# Side-chain replacements in a nanobody against ComEA

The target is a ComEA family DNA-binding protein from Bacillales, possibly a single domain of it.

Target sequence: MTQNDDNNKSGHSKSLNSSSTNKVNINTASETELLKIPGVGPTKVREIIDYRQKNNTFHSIEDLKNIKGIGDKTFERIKEYVTT

Starting nanobody, numbered sequentially along the chain: EVQLLESGGGLVQAGDSLRLSCAASGRTDSIEAMGWFRQAPGKEREFVAAIYGLLGTTYYADSVKGRFTISRDNAKNTVYLQMNSLKPEDTAIYYCAALVRPTSRPVSDPRAYDYWGQGTQVTVSS

Predicted structure:
Amino acid sequence: MTQNDDNNKSGHSKSLNSSSTNKVNINTASETELLKIPGVGPTKVREIIDYRQKNNTFHSIEDLKNIKGIGDKTFERIKEYVTT
Amino acid sequence: EVQLLESGGGLVQAGDSLRLSCAASGRTDSIEAMGWFRQAPGKEREFVAAIYGLLGTTYYADSVKGRFTISRDNAKNTVYLQMNSLKPEDTAIYYCAALVRPTSRPVSDPRAYDYWGQGTQVTVSS
């Protein structure tokens, strides 16, 4: 078997690639995909989904700082894993 | 590949309650959100309520907040719309919809949804 099954052990998703091609789109990602972002749990996922509904879209990843529980420090940690 | 079947519509008096059901079948594991929309004669289809994801976050149109409640039974792949304190303005065909494909559209936008039921008529007389 090939060794390219690094997602196969999916219980450890904190190894998300930070390249732009593997970033999680915060406007279109499913709830399950959002939960894979390191440091983003169910509470933040609900807030992200809620933001989409109320504000239509995130216009840039910096809009994540409008989410309760995502301040400057949290944003700096997650910004390399997300895109719009 | 998702089929939606609404039930529970009917003719009621203003102030009455009614519960709509939407049973989903087919590839229900792909459903990200379920929504209710309604369309009165001569009007555009309008958002009523939605329930999103496994976490089950709910959203309501302002016109129905406090009167309508969306809920879900995951074991039955069924969503419900409990409609209390019905008004003649609530008269419409009610449609169930399923969101499957990734989208940036909000759950209030009917264009976000990939599958639709046939609709059930709700008529509220004064």

Every structure and outcome here is computed, so all statements about binding are predictions and none is a measurement.

## Step 1: Glu32Tyr

Glu32Tyr, in the binder's CDR1 loop, is strongly disfavored by the calculation. The glutamate rests against target Ser30 and hydrogen-bonds to the backbone of target Glu31, whereas the tyrosine variant cannot be placed reliably on the target. A bulky ring probably fits poorly where a carboxylate can accept a hydrogen bond from the main chain. The starting sequence remains the working design.

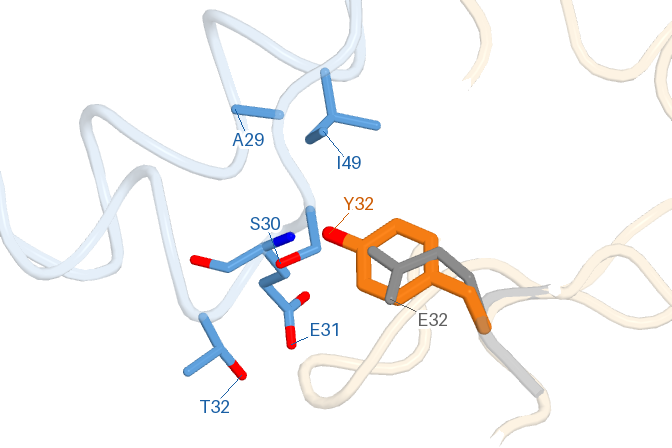
Glu32Tyr is overlaid on the earlier pose near target Ser30, Glu31 and Thr32, with the old side chain gray, the new one orange and target residues blue. Here and below, any dashes link polar atoms that lie close in one sampled model; the description keeps to bonds found in a majority of the models.

## Step 2: Ser104Asn

The calculation disfavors Ser104Asn, in CDR3, and it is dropped. Serine sits snugly against target Asn27, while asparagine only grazes target Asn27, Thr28 and Asn56. The short, branched amide seems to give up a close fit to this loop without finding a hydrogen-bond partner in return.

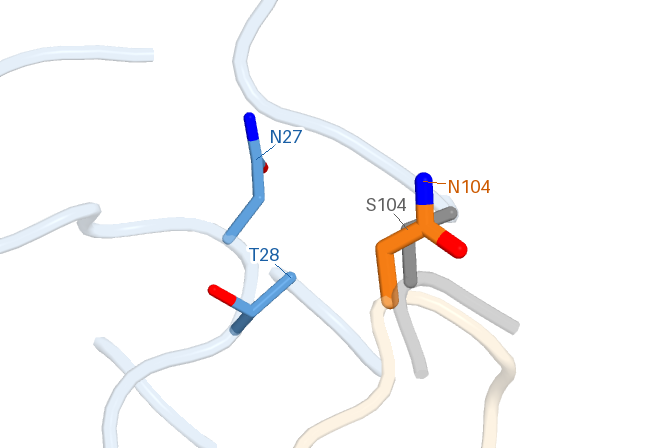
Ser104Asn is shown beside target Asn27 and Thr28.

## Step 3: Val107Tyr

Val107Tyr, further along CDR3, is heavily disfavored. Valine lies against target Gln53 and hydrogen-bonds to it through the binder's backbone. With tyrosine, no dependable complex emerges. A backbone bond needs the chains to approach closely, which the larger side chain may prevent. Valine stays.

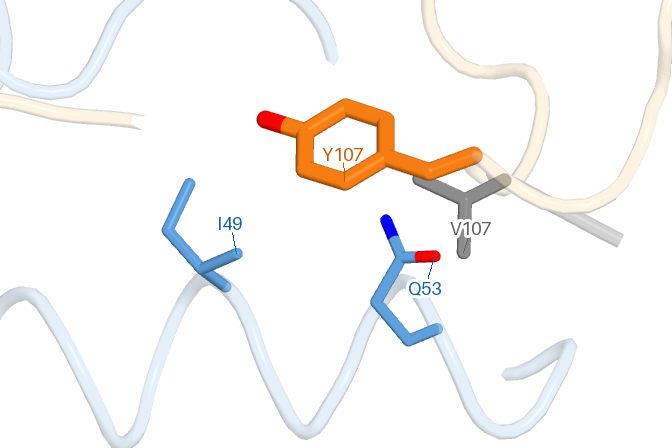
Val107Tyr appears with target Ile49 and Gln53.

## Step 4: Leu55Ile/Pro106Asn

Leu55Ile/Pro106Asn, spanning CDR2 and CDR3, is disfavored and set aside. Isoleucine keeps leucine's backbone hydrogen bond to target Glu31 and its contacts with target Glu31 and Pro42, and also reaches Val45. Asparagine, like proline, touches target Gln53, and adds a hydrogen bond to its backbone. Binder Pro102 also meets target Ser30. These apparent gains do not explain the outcome, and neither replacement can be blamed individually.

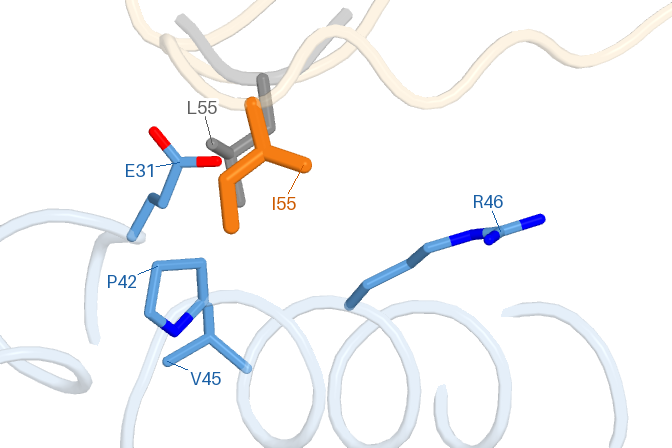
Leu55Ile is shown among target Glu31, Pro42, Val45 and Arg46.

## Step 5: Thr103His

The calculation is about indifferent to Thr103His, in CDR3. Both side chains merely brush target Asn27 and Thr28, with histidine also skimming target Arg52. Nearby, binder Pro102 gains contact with target Ser30, and binder Ser104 forms a main-chain hydrogen bond with the backbone of target Asn27, to no clear benefit. Position 103 appears peripheral, and the working design keeps threonine.

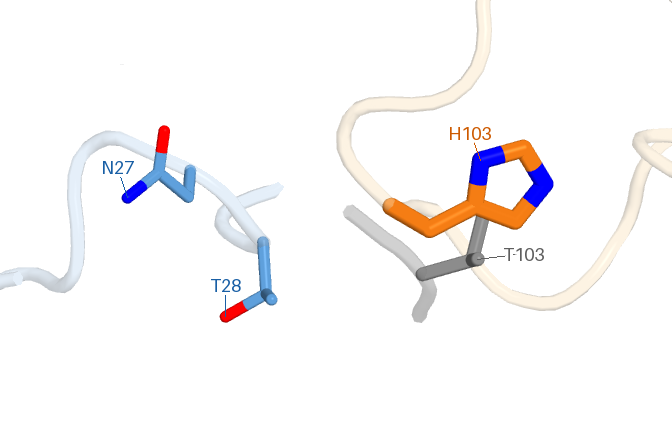
Thr103His is drawn next to target Asn27 and Thr28.

## Step 6: Leu55Phe

Leu55Phe is favored by the calculation and enters the working design. Phenylalanine preserves the backbone hydrogen bond to target Glu31 and the packing against target Glu31 and Pro42, then extends across Leu35, Val45 and Arg46. Binder Tyr52 also comes against target Glu31.

These helical target residues offer a largely nonpolar surface, since even glutamate and arginine have hydrocarbon stems beneath their charged tips. A broad aromatic ring plausibly covers that surface more fully than leucine does in this design.

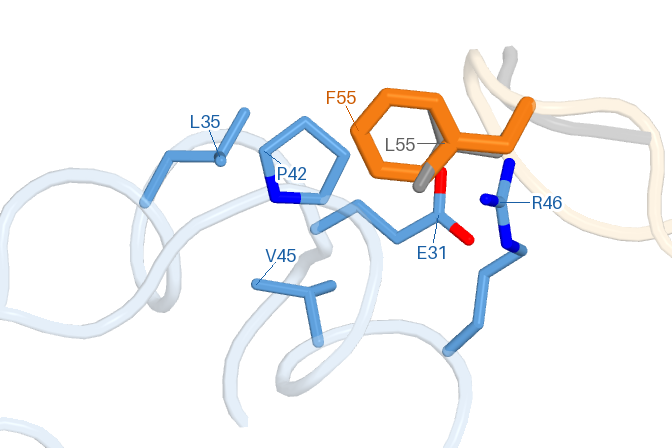
Leu55Phe is shown with target Glu31, Leu35, Pro42, Val45 and Arg46.

## Step 7: Pro102Thr/Pro106Leu

Replacing both CDR3 prolines, Pro102Thr/Pro106Leu, is disfavored. Position 102 stays at the fringe of target Thr28, while leucine at 106 trades proline's contact with target Gln53 for glancing ones with Arg52 and Gln53. The backbone of binder Arg105 gains a hydrogen bond to target Gln53, but binder Glu32 loses its hold on target Ser30 and Glu31, and binder Phe55 loses its backbone bond to Glu31.

Proline restricts a loop's shape, so these losses in other loops may reflect a shift in how the nanobody sits. Both prolines are retained.

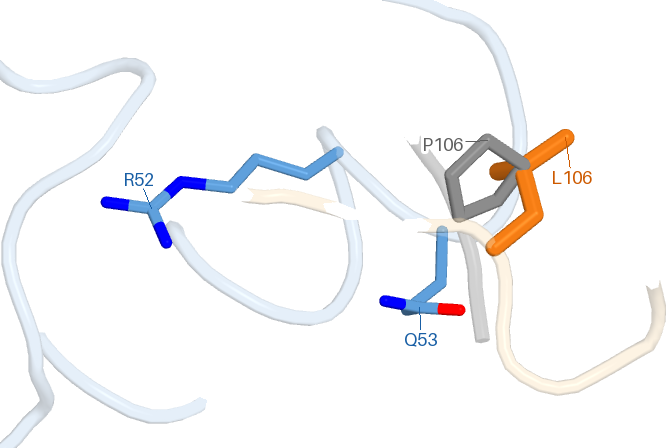
Pro106Leu appears beside target Arg52 and Gln53.

## Step 8: Phe55Val

The calculation strongly disfavors Phe55Val. Phenylalanine spans the target patch around Leu35, Pro42 and Val45, but the valine variant has no trustworthy placement. Valine is hydrophobic too, yet it is short and branches next to the backbone, so it probably lacks the necessary reach. The working design keeps Phe55.

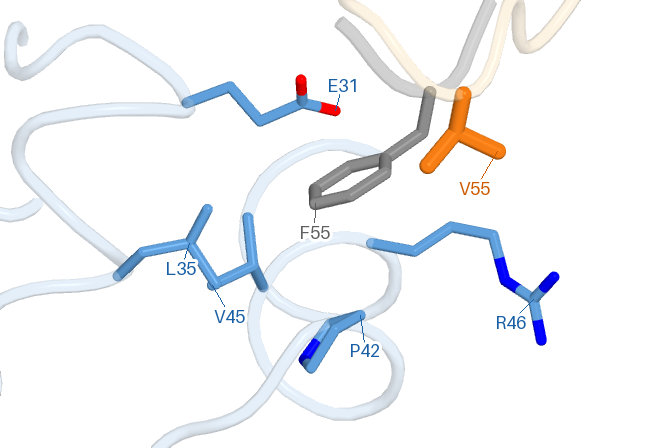
Phe55Val is drawn with target Glu31, Leu35, Pro42, Val45 and Arg46.

## Step 9: Ser104Arg

Ser104Arg is favored, and joins Phe55 in the working design. Arginine maintains serine's contact with target Asn27 and adds a hydrogen bond to target Thr57, while binder Pro102 settles against target Thr28. Unlike the asparagine of step 2, arginine has a long, flexible stem, which may let it lie along one target loop while its polar tip reaches another.

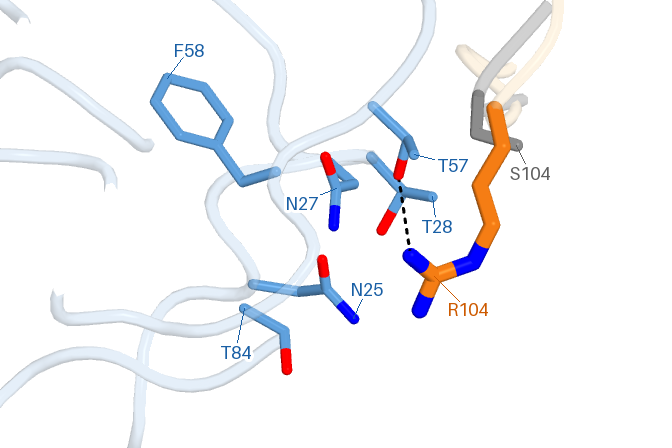
Ser104Arg is shown amid target Asn25, Asn27, Thr28, Thr57, Phe58 and Thr84.

## Step 10: Tyr52Asn/Phe55Tyr

The CDR2 pair Tyr52Asn/Phe55Tyr is disfavored by a wide margin and discarded. In the working design, Tyr52 lies against target Glu31 and Ile49, and Phe55 covers the neighboring nonpolar patch. The variant's contacts are too uncertain to read. Asparagine removes an aromatic surface, and tyrosine adds a hydroxyl that could be costly to bury; either or both could be responsible.

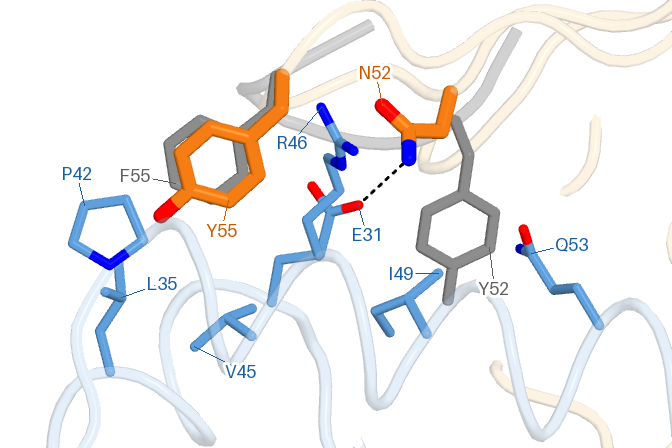
Tyr52Asn/Phe55Tyr is shown with target residues including Glu31, Leu35, Val45 and Ile49.

## Step 11: Tyr52Ala

Tyr52Ala on its own is strongly disfavored. Alanine removes the ring that meets target Glu31 and Ile49, and the prediction no longer settles on a credible complex. This single replacement suggests that the tyrosine is a main support of the interface, perhaps because it shields the hydrophobic Ile49 from water. Tyr52 stays.

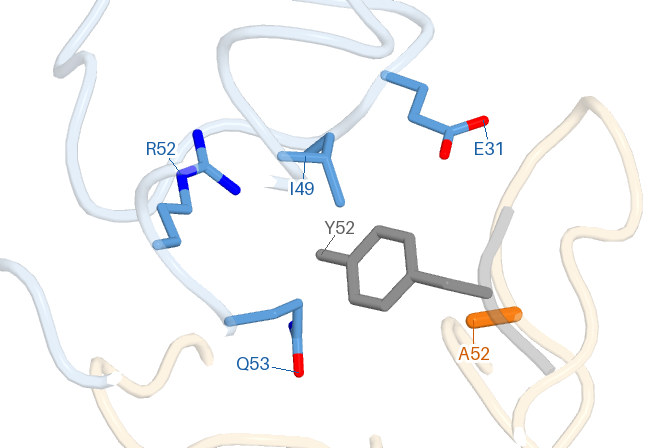
Tyr52Ala appears with target Glu31, Ile49, Arg52 and Gln53.

## Step 12: Phe55Tyr/Tyr59His

The calculation heavily disfavors Phe55Tyr/Tyr59His, leaving the working design unchanged. Binder Tyr59, in CDR2, hydrogen-bonds to target Asp50 and leans on target Gln53. The shorter histidine might miss those partners, although the variant gives no reliable structure to check. Tyrosine over the nonpolar patch at position 55 is shared with step 10, which makes its hydroxyl suspect, but neither step isolates it.

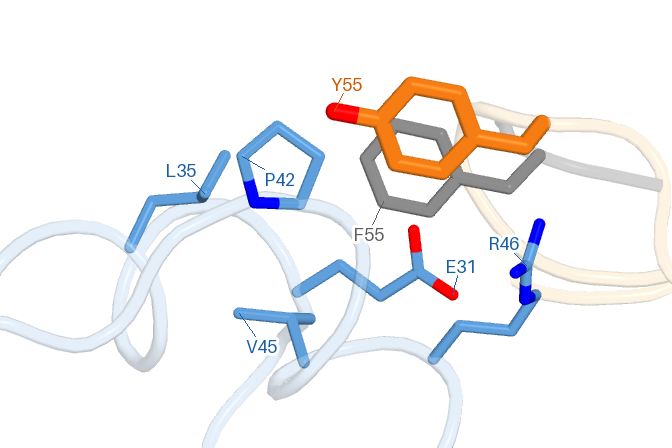
Phe55Tyr is drawn among target Glu31, Leu35, Pro42, Val45 and Arg46.

## Step 13: Gly53Val

Gly53Val, in CDR2, is neither favored nor disfavored, and glycine remains in the working design. Like glycine, valine makes only marginal contact with target Glu31. Around it, binder Tyr52 gains a hydrogen bond to target Gln53, binder Leu54 meets target Glu31, and binder Tyr59 meets target Ile49, while binder Pro102 leaves target Thr28. There seems to be room for a small side chain, but no net reward for it.

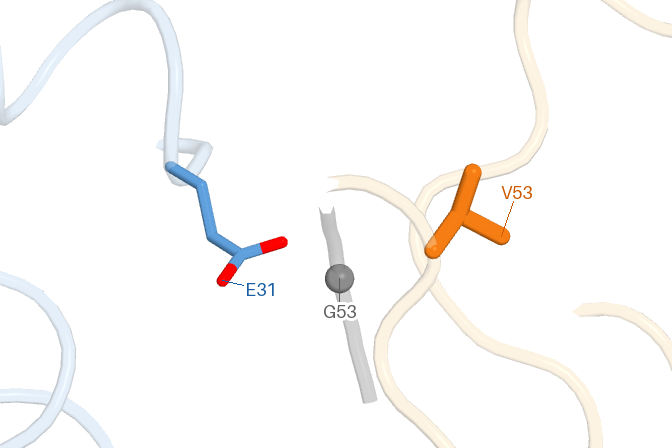
Gly53Val is shown next to target Glu31.

## Step 14: Gly53Val/Thr57Asn

The calculation favors Gly53Val/Thr57Asn, and both replacements are carried forward. Val53 again only skims target Glu31, and much of the rearrangement from step 13 recurs. Where binder Thr57 hardly reaches target Arg46, asparagine hydrogen-bonds to that residue's backbone and fits against both it and target Ile49. Binder Tyr59 also presses against target Asp50.

Because Gly53Val alone is neutral, the gain most likely comes from Asn57, whose amide extends further than threonine's hydroxyl. Whether it needs Val53 alongside is untested.

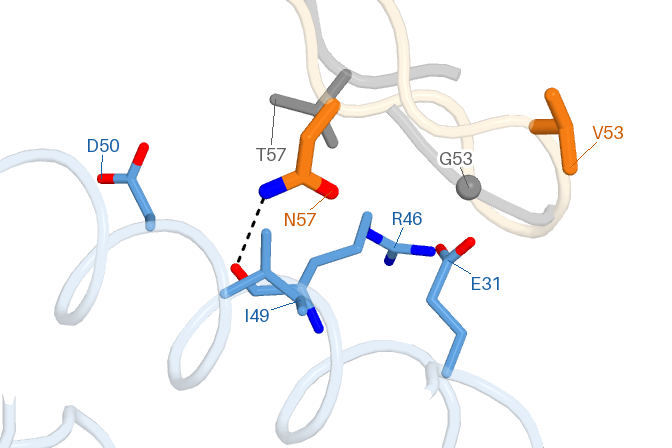
Gly53Val/Thr57Asn appears with target Glu31, Arg46, Ile49 and Asp50.

## Step 15: Glu32His/Phe55Val

Glu32His/Phe55Val is strongly disfavored and is not kept. Histidine still touches target Ser30 and removes a negative charge close to target Glu31, but it loses the hydrogen bond to that residue's backbone. Valine retains its own backbone bond while giving up target Leu35 and Pro42. Packing is also lost between binder Asn57 and target Ile49, and between binder Tyr59 and target Asp50. Given step 8, valine could account for the outcome by itself, so the value of relieving the charge repulsion remains unknown.

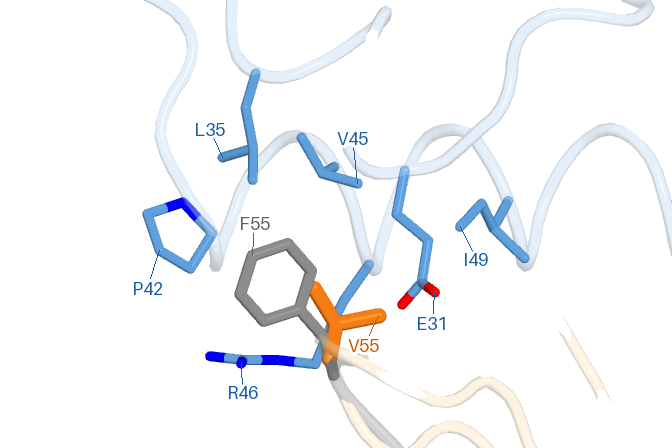
Phe55Val is shown with target Glu31, Leu35, Pro42, Val45, Arg46 and Ile49.

## Step 16: Asn57Asp/Tyr59Asn

Asn57Asp/Tyr59Asn is sharply disfavored, so both existing residues stay. Together they follow the target helix from Arg46 to Gln53, and the variant yields no convincing arrangement. Aspartate resembles asparagine in shape but normally cannot donate a hydrogen bond to a backbone carbonyl, and its charge may repel target Asp50. Asparagine at 59 lacks tyrosine's reach and ring. These possible costs cannot be separated here.

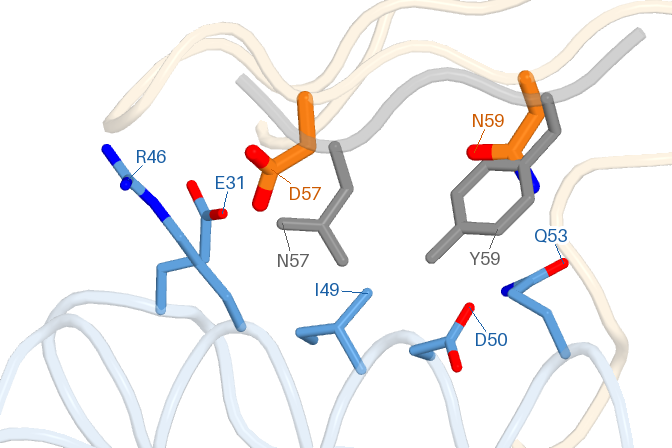
Asn57Asp/Tyr59Asn is drawn with target Glu31, Arg46, Ile49, Asp50 and Gln53.

## Step 17: Val53Thr/Phe55Leu

Val53Thr/Phe55Leu comes out about level with the working design and is not adopted. Threonine, similar in shape to valine, has the same faint contact with target Glu31. Leucine loses target Leu35 but keeps the backbone hydrogen bond and still covers target Glu31, Pro42, Val45 and Arg46, more than it does in the starting design. Phenylalanine's advantage may therefore depend on its surroundings, though compensation by Thr53 cannot be excluded.

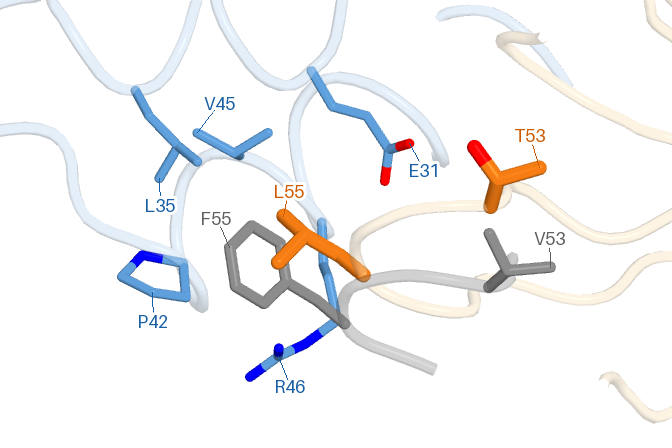
Val53Thr/Phe55Leu appears among target Glu31, Leu35, Pro42, Val45 and Arg46.

## Step 18: Pro106Lys

The calculation shows no clear preference for Pro106Lys, and proline stays. In the working design, Pro106 now only grazes target Gln53, whereas lysine lies more fully against it. The added contact brings no evident gain in predicted binding, perhaps because holding a flexible side chain in place offsets it.

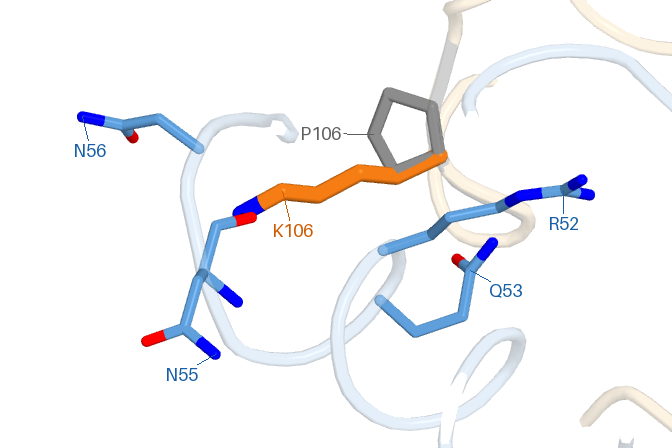
Pro106Lys is shown near target Arg52, Gln53, Asn55 and Asn56, with the old binder overlaid on the new pose.

## The final design

The best design overall is that of step 14, carrying Gly53Val/Leu55Phe/Thr57Asn/Ser104Arg. The calculation strongly favors it over the starting nanobody and predicts its interface with confidence.

Final sequence: EVQLLESGGGLVQAGDSLRLSCAASGRTDSIEAMGWFRQAPGKEREFVAAIYVLFGNTYYADSVKGRFTISRDNAKNTVYLQMNSLKPEDTAIYYCAALVRPTRRPVSDPRAYDYWGQGTQVTVSS

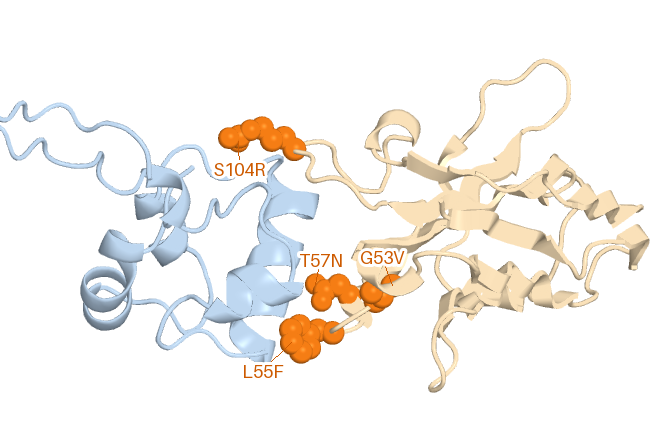
The whole final complex is shown with the target pale blue, the binder pale orange and the side chains that differ from the start as orange spheres.

## What this target wants from a binder

The predictions favor an interface carried mainly by CDR2 against the target's helices. Binder position 55 suits a sizeable nonpolar side chain over target Pro42, Val45 and Arg46: phenylalanine also reaches Leu35, although leucine does about as well alongside Thr53 and Asn57. Binder Tyr52 supplies a ring against target Glu31 and Ile49. Binder Asn57 and Tyr59 combine packing with hydrogen bonds, to the target's Arg46 backbone and to Asp50 respectively, while the backbones of binder Leu54 and Phe55 bond to target Glu31.

Around this core, the predictions favor keeping binder Glu32 for its bond to the target's Glu31 backbone, despite the neighboring like charge, and compact Val107 against target Gln53. At binder position 104, beside target Asn27, they prefer arginine to serine and serine to asparagine. Arginine's hydrogen bond to target Thr57 is absent from the final model, so that bond is an uncertain explanation.

The clearest things to avoid, by these predictions, are tyrosine at binder positions 32 or 107, alanine at 52 and valine at 55. Tyrosine at 55, aspartate at 57, smaller residues at 59 and the loss of both CDR3 prolines also merit caution, though that evidence comes only from paired replacements. Positions 53, 103 and 106 tolerate some variation, but the single replacements tried there add contacts without improving predicted binding.